Designing a minibinder against a polar-edged aromatic site

The target was the N-terminal domain-containing protein of a type I restriction enzyme R protein from Candidatus Amoebophilus. Its chosen site posed a mixed chemical problem. Aromatic and greasy side chains offered a surface that a binder could cover, but the loops around them carried polar groups that lose their contacts with water when a binder settles over them. A good binder therefore had to bury the first kind of surface and offer hydrogen bonds to the second. The binder here was a 69-residue minibinder that met the site with two helices and the loop between them.

Target sequence: MQFINFSTFNYKVRTIADKHYIFDIIRKKYVRLTPEEWTRQHLVHYLTQELSYPKGLIRIEKQIQGHYIVNRPDLVIYDRIGNPFLIAECKASHIPISDKVYSQLARYNRNLKAKLLVISNGQEYGCWKMSYDGLGHEILDTIPVFDSLV

Starting binder sequence: MNEKVEEGFRKAKKYLYNAKQYKKFGWAKEDIDAPLSLFLKTKKAVEKDLTEEQKKELDEFLEEFKKLQ

The predicted pose of the binder on its target:
């Protein structure tokens, strides 16, 4: 389990009718500020500002209201040729990062075949490098810098 | 300074910052209390390696957490 090394970033928060909204630098709009969204925005800032992941390769995926789209990770980062490279699940601060959460994210990854899985609750994160030979995964101490994996 | 102790202080500062933000946003008690739980684990993990001055500093962080609840 790795402590989040996220720097405090200059977030934009607005309050409208006692509800908080945070500016999402990927979707380029204010979104409802929830504990999960706070985690997601910090992770996105860390990936782009500290680890050089291009914003243009990042997609934020949400469940579509009224339909069960439960097999999608919260966040997908693609490599330069368009394949999924990193998928992430963002949790509220009180949710522990567990083997169950990892197993669910790994199940999503069966068809995506991303090389990295990340789970964070805004306090800590886990990072797993996936094996495609079916032999398992490797736990990484940190999320790799973009393009540091050949 | 011990690298483990340095990391412990970085964690403590971030957990306190998070708790203050979560309270500012009016989130549920379980979300506000989560950083405190992690702070206590961190303090326990490094406590045998602390100087007396460092012990006092972490106790001051704990007092800051108590002011939030």

All structures and all effects on binding described here came from computer prediction, not from laboratory measurement. The starting design was the first reference, and each variant was compared with the reference of its moment.

The first variant carried Y15K, on the binder's first helix. Its binding was predicted to trail that of the reference, which was kept. Tyr15 had packed against the target's Phe3 and Gln123. Lys15 still touched Phe3 and its side chain hydrogen-bonded to the backbone of Gln123, but the neighboring Lys14 lost its contact with Phe3. A likely reason is that a flexible, charged chain replaced an aromatic ring beside another aromatic ring.

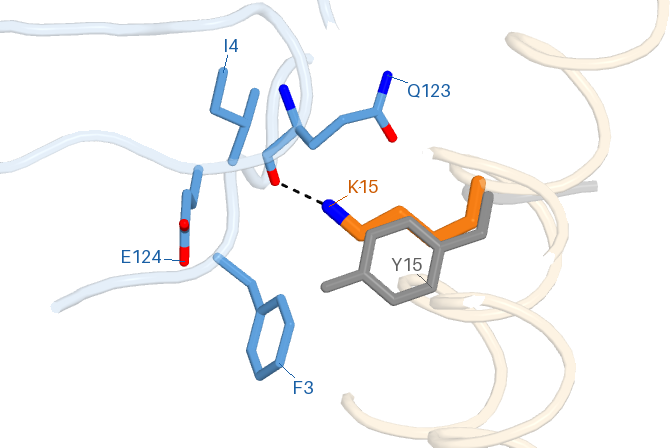
Y15K on the binder, with the old side chain in gray, the new one in orange and the target's Phe3, Ile4, Gln123 and Glu124 in blue. Here and below, any dashes link polar atoms that lie close in one sampled model; the discussion ignores those that don't recur across predictions.

The next mutation was N18Q, further along the same helix. Following it, the binder was predicted to bind the target more weakly, and the reference stood. Asn18 had hydrogen-bonded to the target's Gln123. Gln18 has the same amide group on a longer chain, yet the model could not place it reliably. The extra length probably cost the binder a well-defined hydrogen bond.

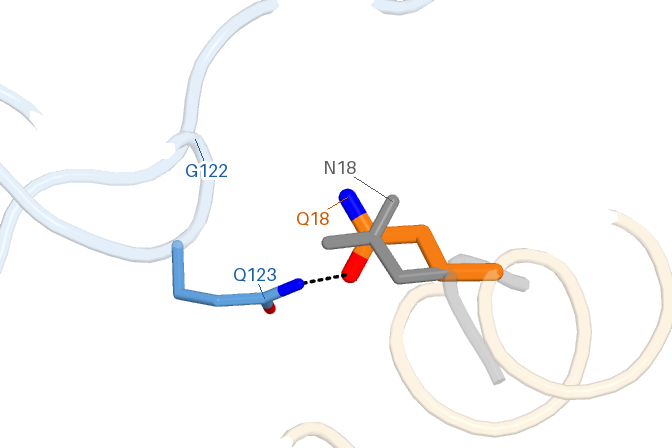
N18Q on the binder, near the target's Gly122 and Gln123.

K11L changed a residue near the start of the interface on helix 1. With it, the target was predicted to be held more weakly, so the mutation was not kept. Both Lys11 and Leu11 packed on the target's Phe3. Elsewhere, Tyr22 gained a contact with Gln123, while Lys14 lost Phe3 and Gln21 lost its hydrogen bond to the target's Tyr11. That lost bond may have contributed, but the contacts at position 11 itself did not explain the result.

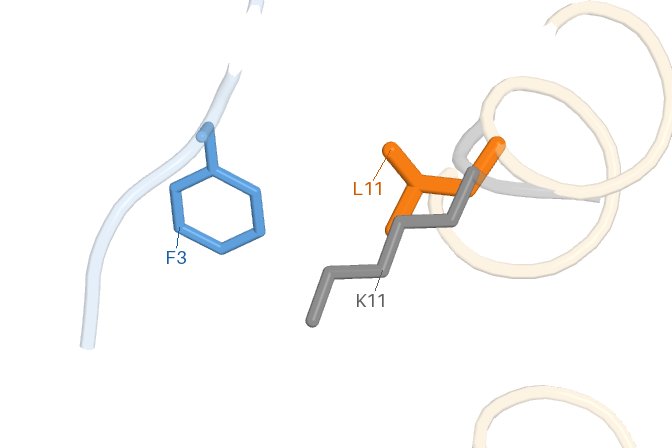
K11L on the binder, near the target's Phe3.

Y22E fell in the middle of the helix 1 interface. Binding by this variant was predicted to trail that of the reference by a wide margin, and the reference was unchanged. Tyr22 had packed on the target's Trp38 and Ser93 and hydrogen-bonded to Gln123. Glu22 had no reliable placement. The likely problem was the exchange of an aromatic ring for a negative charge next to Trp38.

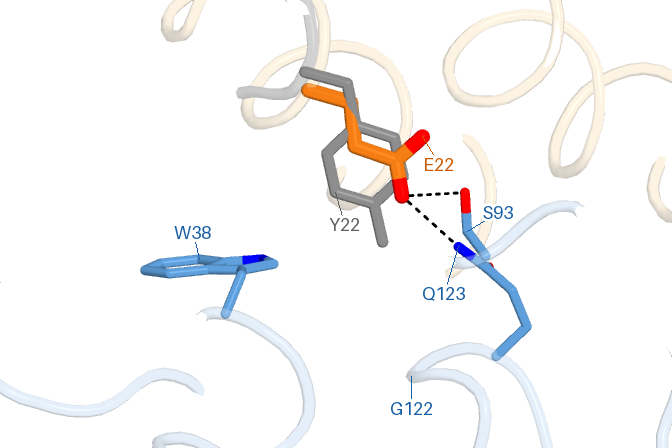
Y22E on the binder, near the target's Trp38, Ser93, Gly122 and Gln123.

Y17T shortened another helix 1 side chain. Following it, the binder was predicted to bind about as strongly as before, and the reference was retained. Tyr17 had packed on the target's Thr8, whereas Thr17 made no lasting contact. Tyr15 also lost Gln123, and Tyr22 lost Trp38. The contacts alone did not explain why the predicted outcome stayed so close despite these losses.

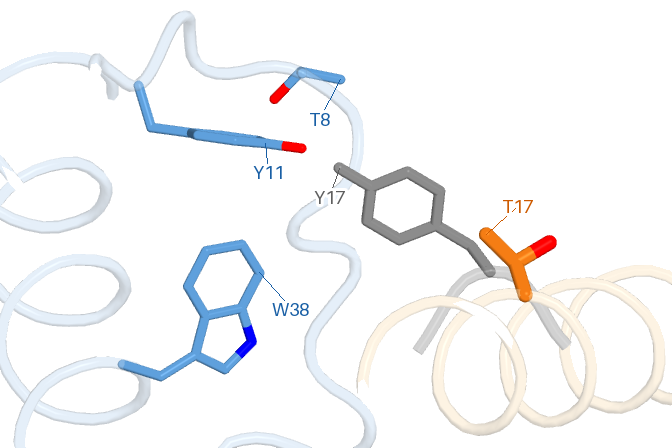
Y17T on the binder, near the target's Thr8, Tyr11 and Trp38.

One variant combined K14Y and F25L, both on helix 1. With the pair, the target was predicted to be held about equally tightly, and neither mutation was carried forward. Lys14 had touched only Phe3; Tyr14 packed on the target's Phe3, Phe6 and His42 and hydrogen-bonded to the backbone of Gly122. Leu25 kept Phe25's contacts with His20, Leu33 and Trp38, while Ala34 lost Ser93. A gain at one position may have offset a loss at the other, but the pair could not show this.

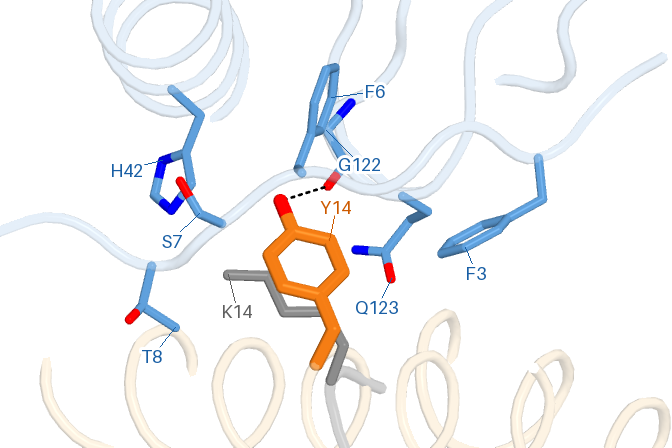
K14Y on the binder, near the target's Phe3, Phe6, Ser7, Thr8, His42, Gly122 and Gln123.

N18Y returned to position 18 with a large aromatic residue. Binding by this variant was predicted to trail that of the reference, which remained in place. Tyr18 packed on the target's Trp38 and Gln123, but Asn18's hydrogen bond to Gln123 was gone, and Tyr15 lost its own contact with Gln123. As with N18Q, the loss of that bond was a plausible cause; here, added aromatic packing did not make up for it.

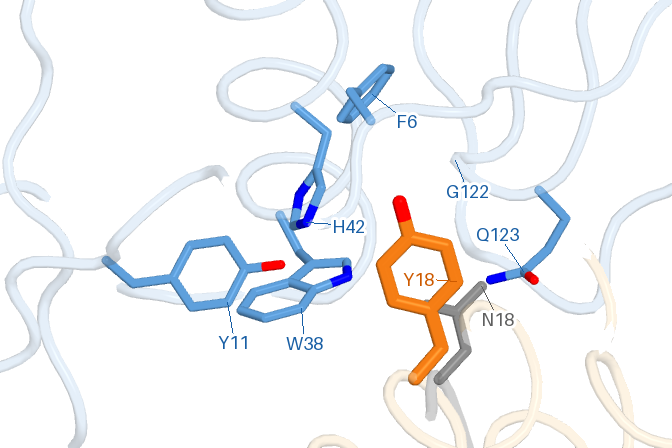
N18Y on the binder, near the target's Phe6, Tyr11, Trp38, His42, Gly122 and Gln123.

W27F altered the loop between the two helices. Following it, the binder was predicted to bind the target more strongly, and this variant became the reference. Phe27 kept all of Trp27's packing partners: Leu33, Thr34, Pro35 and Trp38 on the target. Nearby, Phe25 gained contacts with Tyr11 and Val13. A smaller aromatic ring perhaps covered the same greasy surface while letting its neighbor settle more fully.

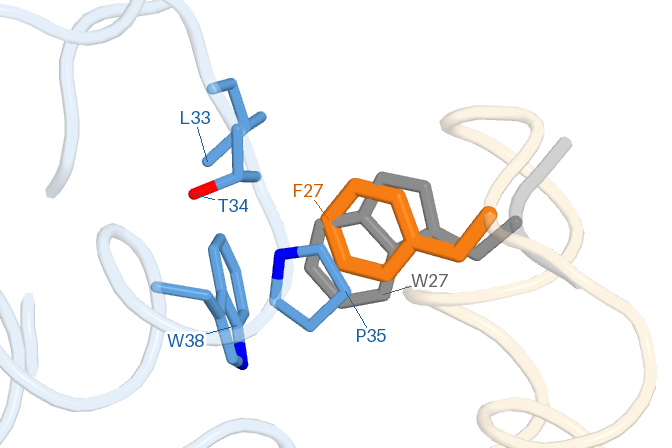
W27F on the binder, near the target's Leu33, Thr34, Pro35 and Trp38.

D31E lengthened an acidic side chain on helix 2. With it, the target was predicted to be held about equally tightly, and the reference kept Asp31. Both acids packed on the target's Pro35 and His94 and hydrogen-bonded to Ser93 and His94, and in both cases the binder's backbone also bonded to Ser93. Lys14 gained Ser7, while Glu30 lost its hydrogen bond to His94. Retaining the negative charge probably preserved most of the interaction.

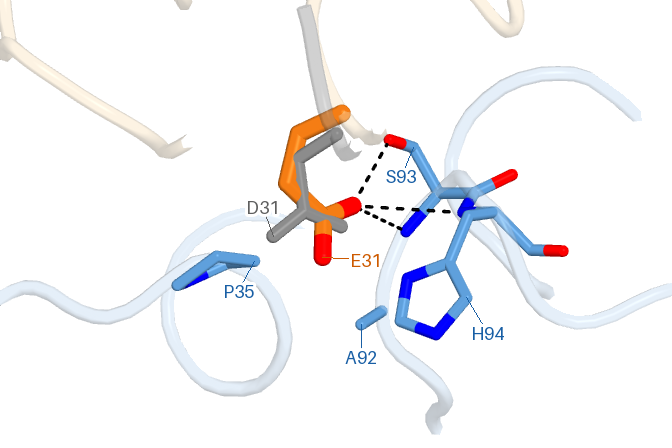
D31E on the binder, near the target's Pro35, Ala92, Ser93 and His94.

D31Y and A34W were introduced together on helix 2. Binding by this variant was predicted to trail that of the reference, which was left unchanged. Tyr31 packed on the target's Pro35 and Ala92 but had none of Asp31's hydrogen bonds to Ser93 and His94. Trp34 touched the same two residues as Ala34, Ser93 and His94. Asn18 gained a hydrogen bond to Trp38, but Tyr15 lost Phe3, Phe27 lost Trp38, and Glu30 lost its hydrogen bond to His94. The missing acid may have mattered, though the pair did not separate its effect from that of the bulky Trp.

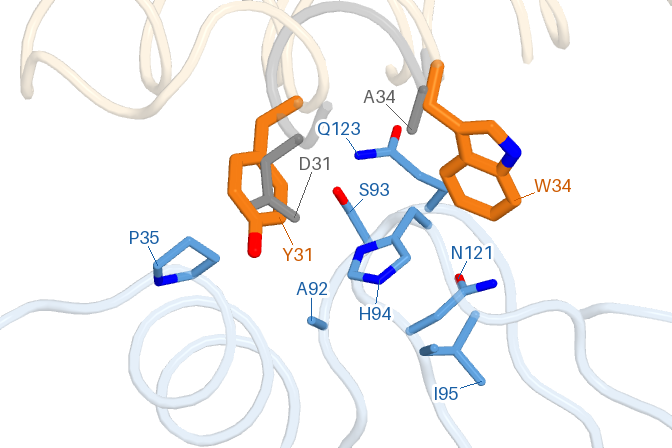
D31Y and A34W on the binder, near the target's Pro35, Ala92, Ser93, His94, Ile95, Asn121 and Gln123.

Another pair, F27K and E30K, put positive charges in the loop and at the start of the helix 2 interface. Following these mutations, the binder was predicted to bind the target much more weakly, and neither was kept. Phe27 had packed on Leu33, Thr34, Pro35 and Trp38; Glu30 had packed on and hydrogen-bonded to His94. Neither new lysine could be placed reliably. A charge in place of a buried aromatic ring was a likely fault, but this variant alone could not assign the blame.

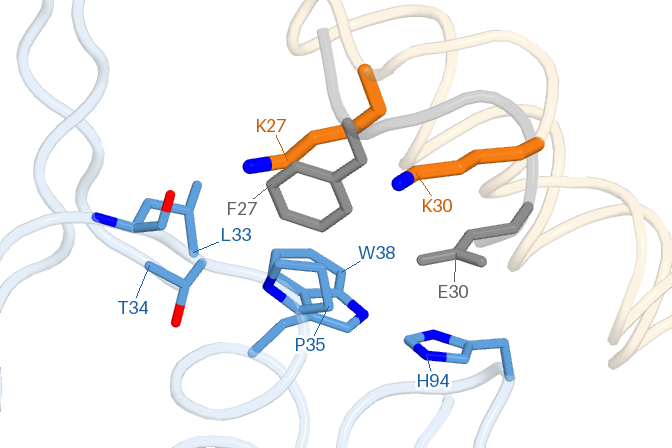
F27K and E30K on the binder, laid onto the earlier design's pose, near the target's Leu33, Thr34, Pro35, Trp38 and His94.

K14F and E30K were then combined, one on each helix. With both, the target was predicted to be held more tightly, and the variant became the reference. In the reference of that moment, Lys14 had packed on the target's Phe3 and Phe6; Phe14 touched Phe3, Ile4, Phe6 and Gln123. Lys30 still packed on His94 but lost Glu30's hydrogen bond, and Leu38 gained Glu124. Aromatic packing by Phe14 was a plausible source of the gain, though the two mutations were not separated. Since E30K was tolerated here, F27K became the likelier culprit in the previous pair.

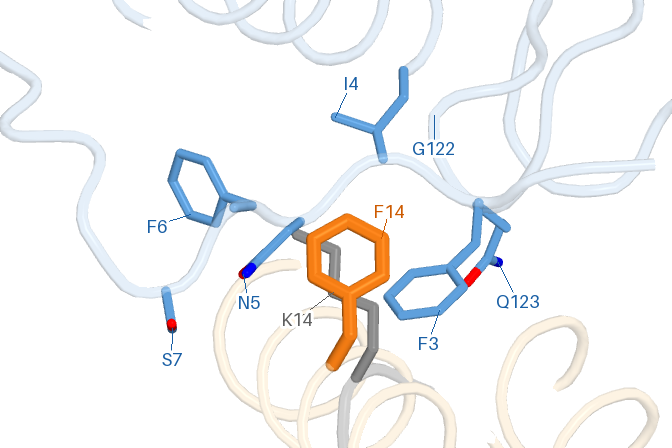
K14F on the binder, near the target's Phe3, Ile4, Asn5, Phe6, Ser7, Gly122 and Gln123.

Q21N shortened an amide side chain on helix 1. Binding by this variant was predicted to surpass that of the reference, and it took over that role. Asn21 kept the hydrogen bond to the target's Tyr11 and the packing on Trp38, and added packing on Tyr11. Lys11 moved from Phe3 to Asn5, while Phe14 lost Phe3 and gained Ser7 and Thr8. The shorter amide possibly allowed a closer fit without giving up its polar contact.

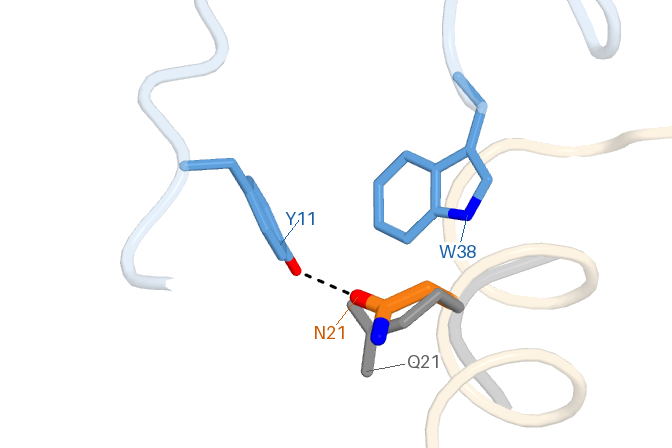
Q21N on the binder, near the target's Tyr11 and Trp38.

Y22F removed only the hydroxyl group from Tyr22. Following it, the binder was predicted to bind about as strongly as before, and the reference kept its tyrosine. Phe22 still packed on the target's Trp38 and Ser93 but lost the hydrogen bond to Gln123. On helix 2, Asp31 lost a hydrogen bond to the backbone of Ser93, and Ala34 lost its contact with Ser93. Beside the steep predicted loss with Y22E, this suggested that the ring mattered more than the hydroxyl.

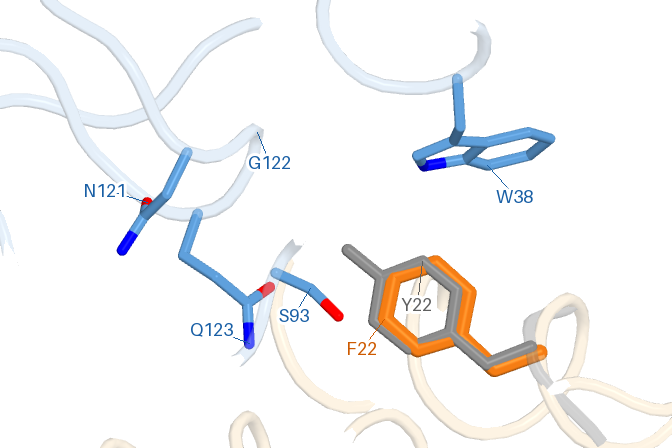
Y22F on the binder, near the target's Trp38, Ser93, Asn121, Gly122 and Gln123.

L38F enlarged a greasy side chain on helix 2. With it, the target was predicted to be held about equally tightly, and the mutation was not carried forward. Leu38 had packed on the target's Gln123; Phe38 reached both Gln123 and Glu124. Meanwhile, Phe14 lost Asn5, Thr8 and Gln123. The small local gain may have been balanced by those losses.

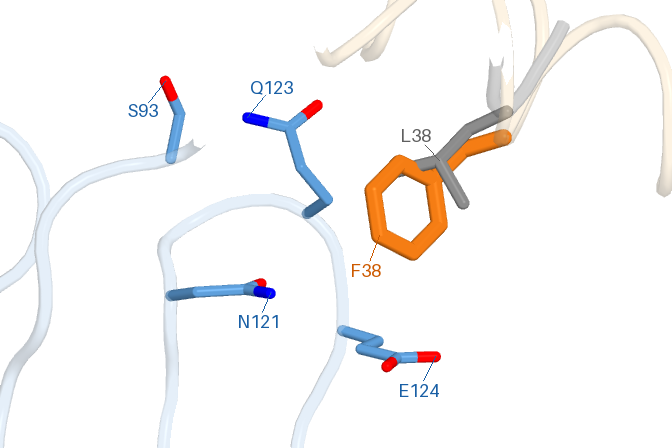
L38F on the binder, near the target's Ser93, Asn121, Gln123 and Glu124.

N18Q came back alongside K24L, both on helix 1. Binding by this variant was predicted to trail that of the reference, which was retained. Asn18 now hydrogen-bonded to the target's Trp38 and Gln123 and to the backbone of Gly122. Gln18 kept the bonds to Trp38 and Gly122 but lost the one to Gln123. Position 24 stayed at the fringe, near Tyr11 and His20, with either residue. Phe14 also lost Thr8, and Tyr15 lost a hydrogen bond to Glu124. The result agreed with the earlier N18Q variant, although K24L had not been tested alone.

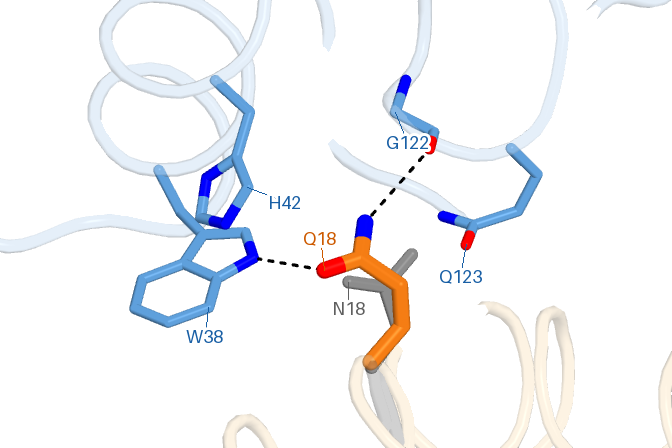
N18Q on the binder, near the target's Trp38, His42, Gly122 and Gln123.

No further variants followed, so the Q21N variant was the best overall. It carried K14F, Q21N, W27F and E30K, and was predicted to bind far more strongly than the starting design.

Final binder sequence: MNEKVEEGFRKAKFYLYNAKNYKKFGFAKKDIDAPLSLFLKTKKAVEKDLTEEQKKELDEFLEEFKKLQ

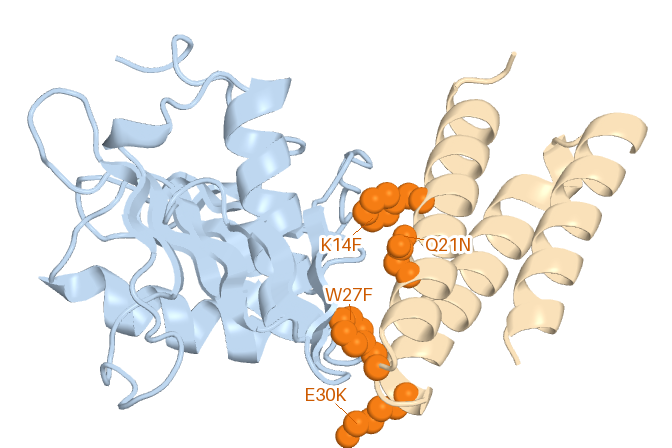
The whole final complex, with the target in pale blue, the binder in pale orange and the side chains that differ from the start as orange spheres.

What did this target want from a binder? The predictions favored aromatic side chains over its greasy center: Phe at position 27, ahead of Trp and probably well ahead of Lys, and Tyr or Phe at 22, where Glu was predicted to be very damaging. Tyr was also favored over Lys at 15. At 14, Phe was favored over Lys, though only as part of a pair. Around the polar edge, fit seemed to count as much as chemistry. Asn was favored over both Gln and Tyr at 18, where it met Gln123, and over Gln at 21, where it met Tyr11. At 31, either acid suited Ser93 and His94 in the predictions, while Tyr appeared only in a pair that was predicted to do worse. Positions 17 and 38 tolerated the changes tried, and Lys was acceptable at 30. Lys11 was better left alone, for reasons the contacts did not make clear. Above all, the predictions advised against placing charge where an aromatic ring covered Trp38, and against trading a well-placed hydrogen bond for bulk.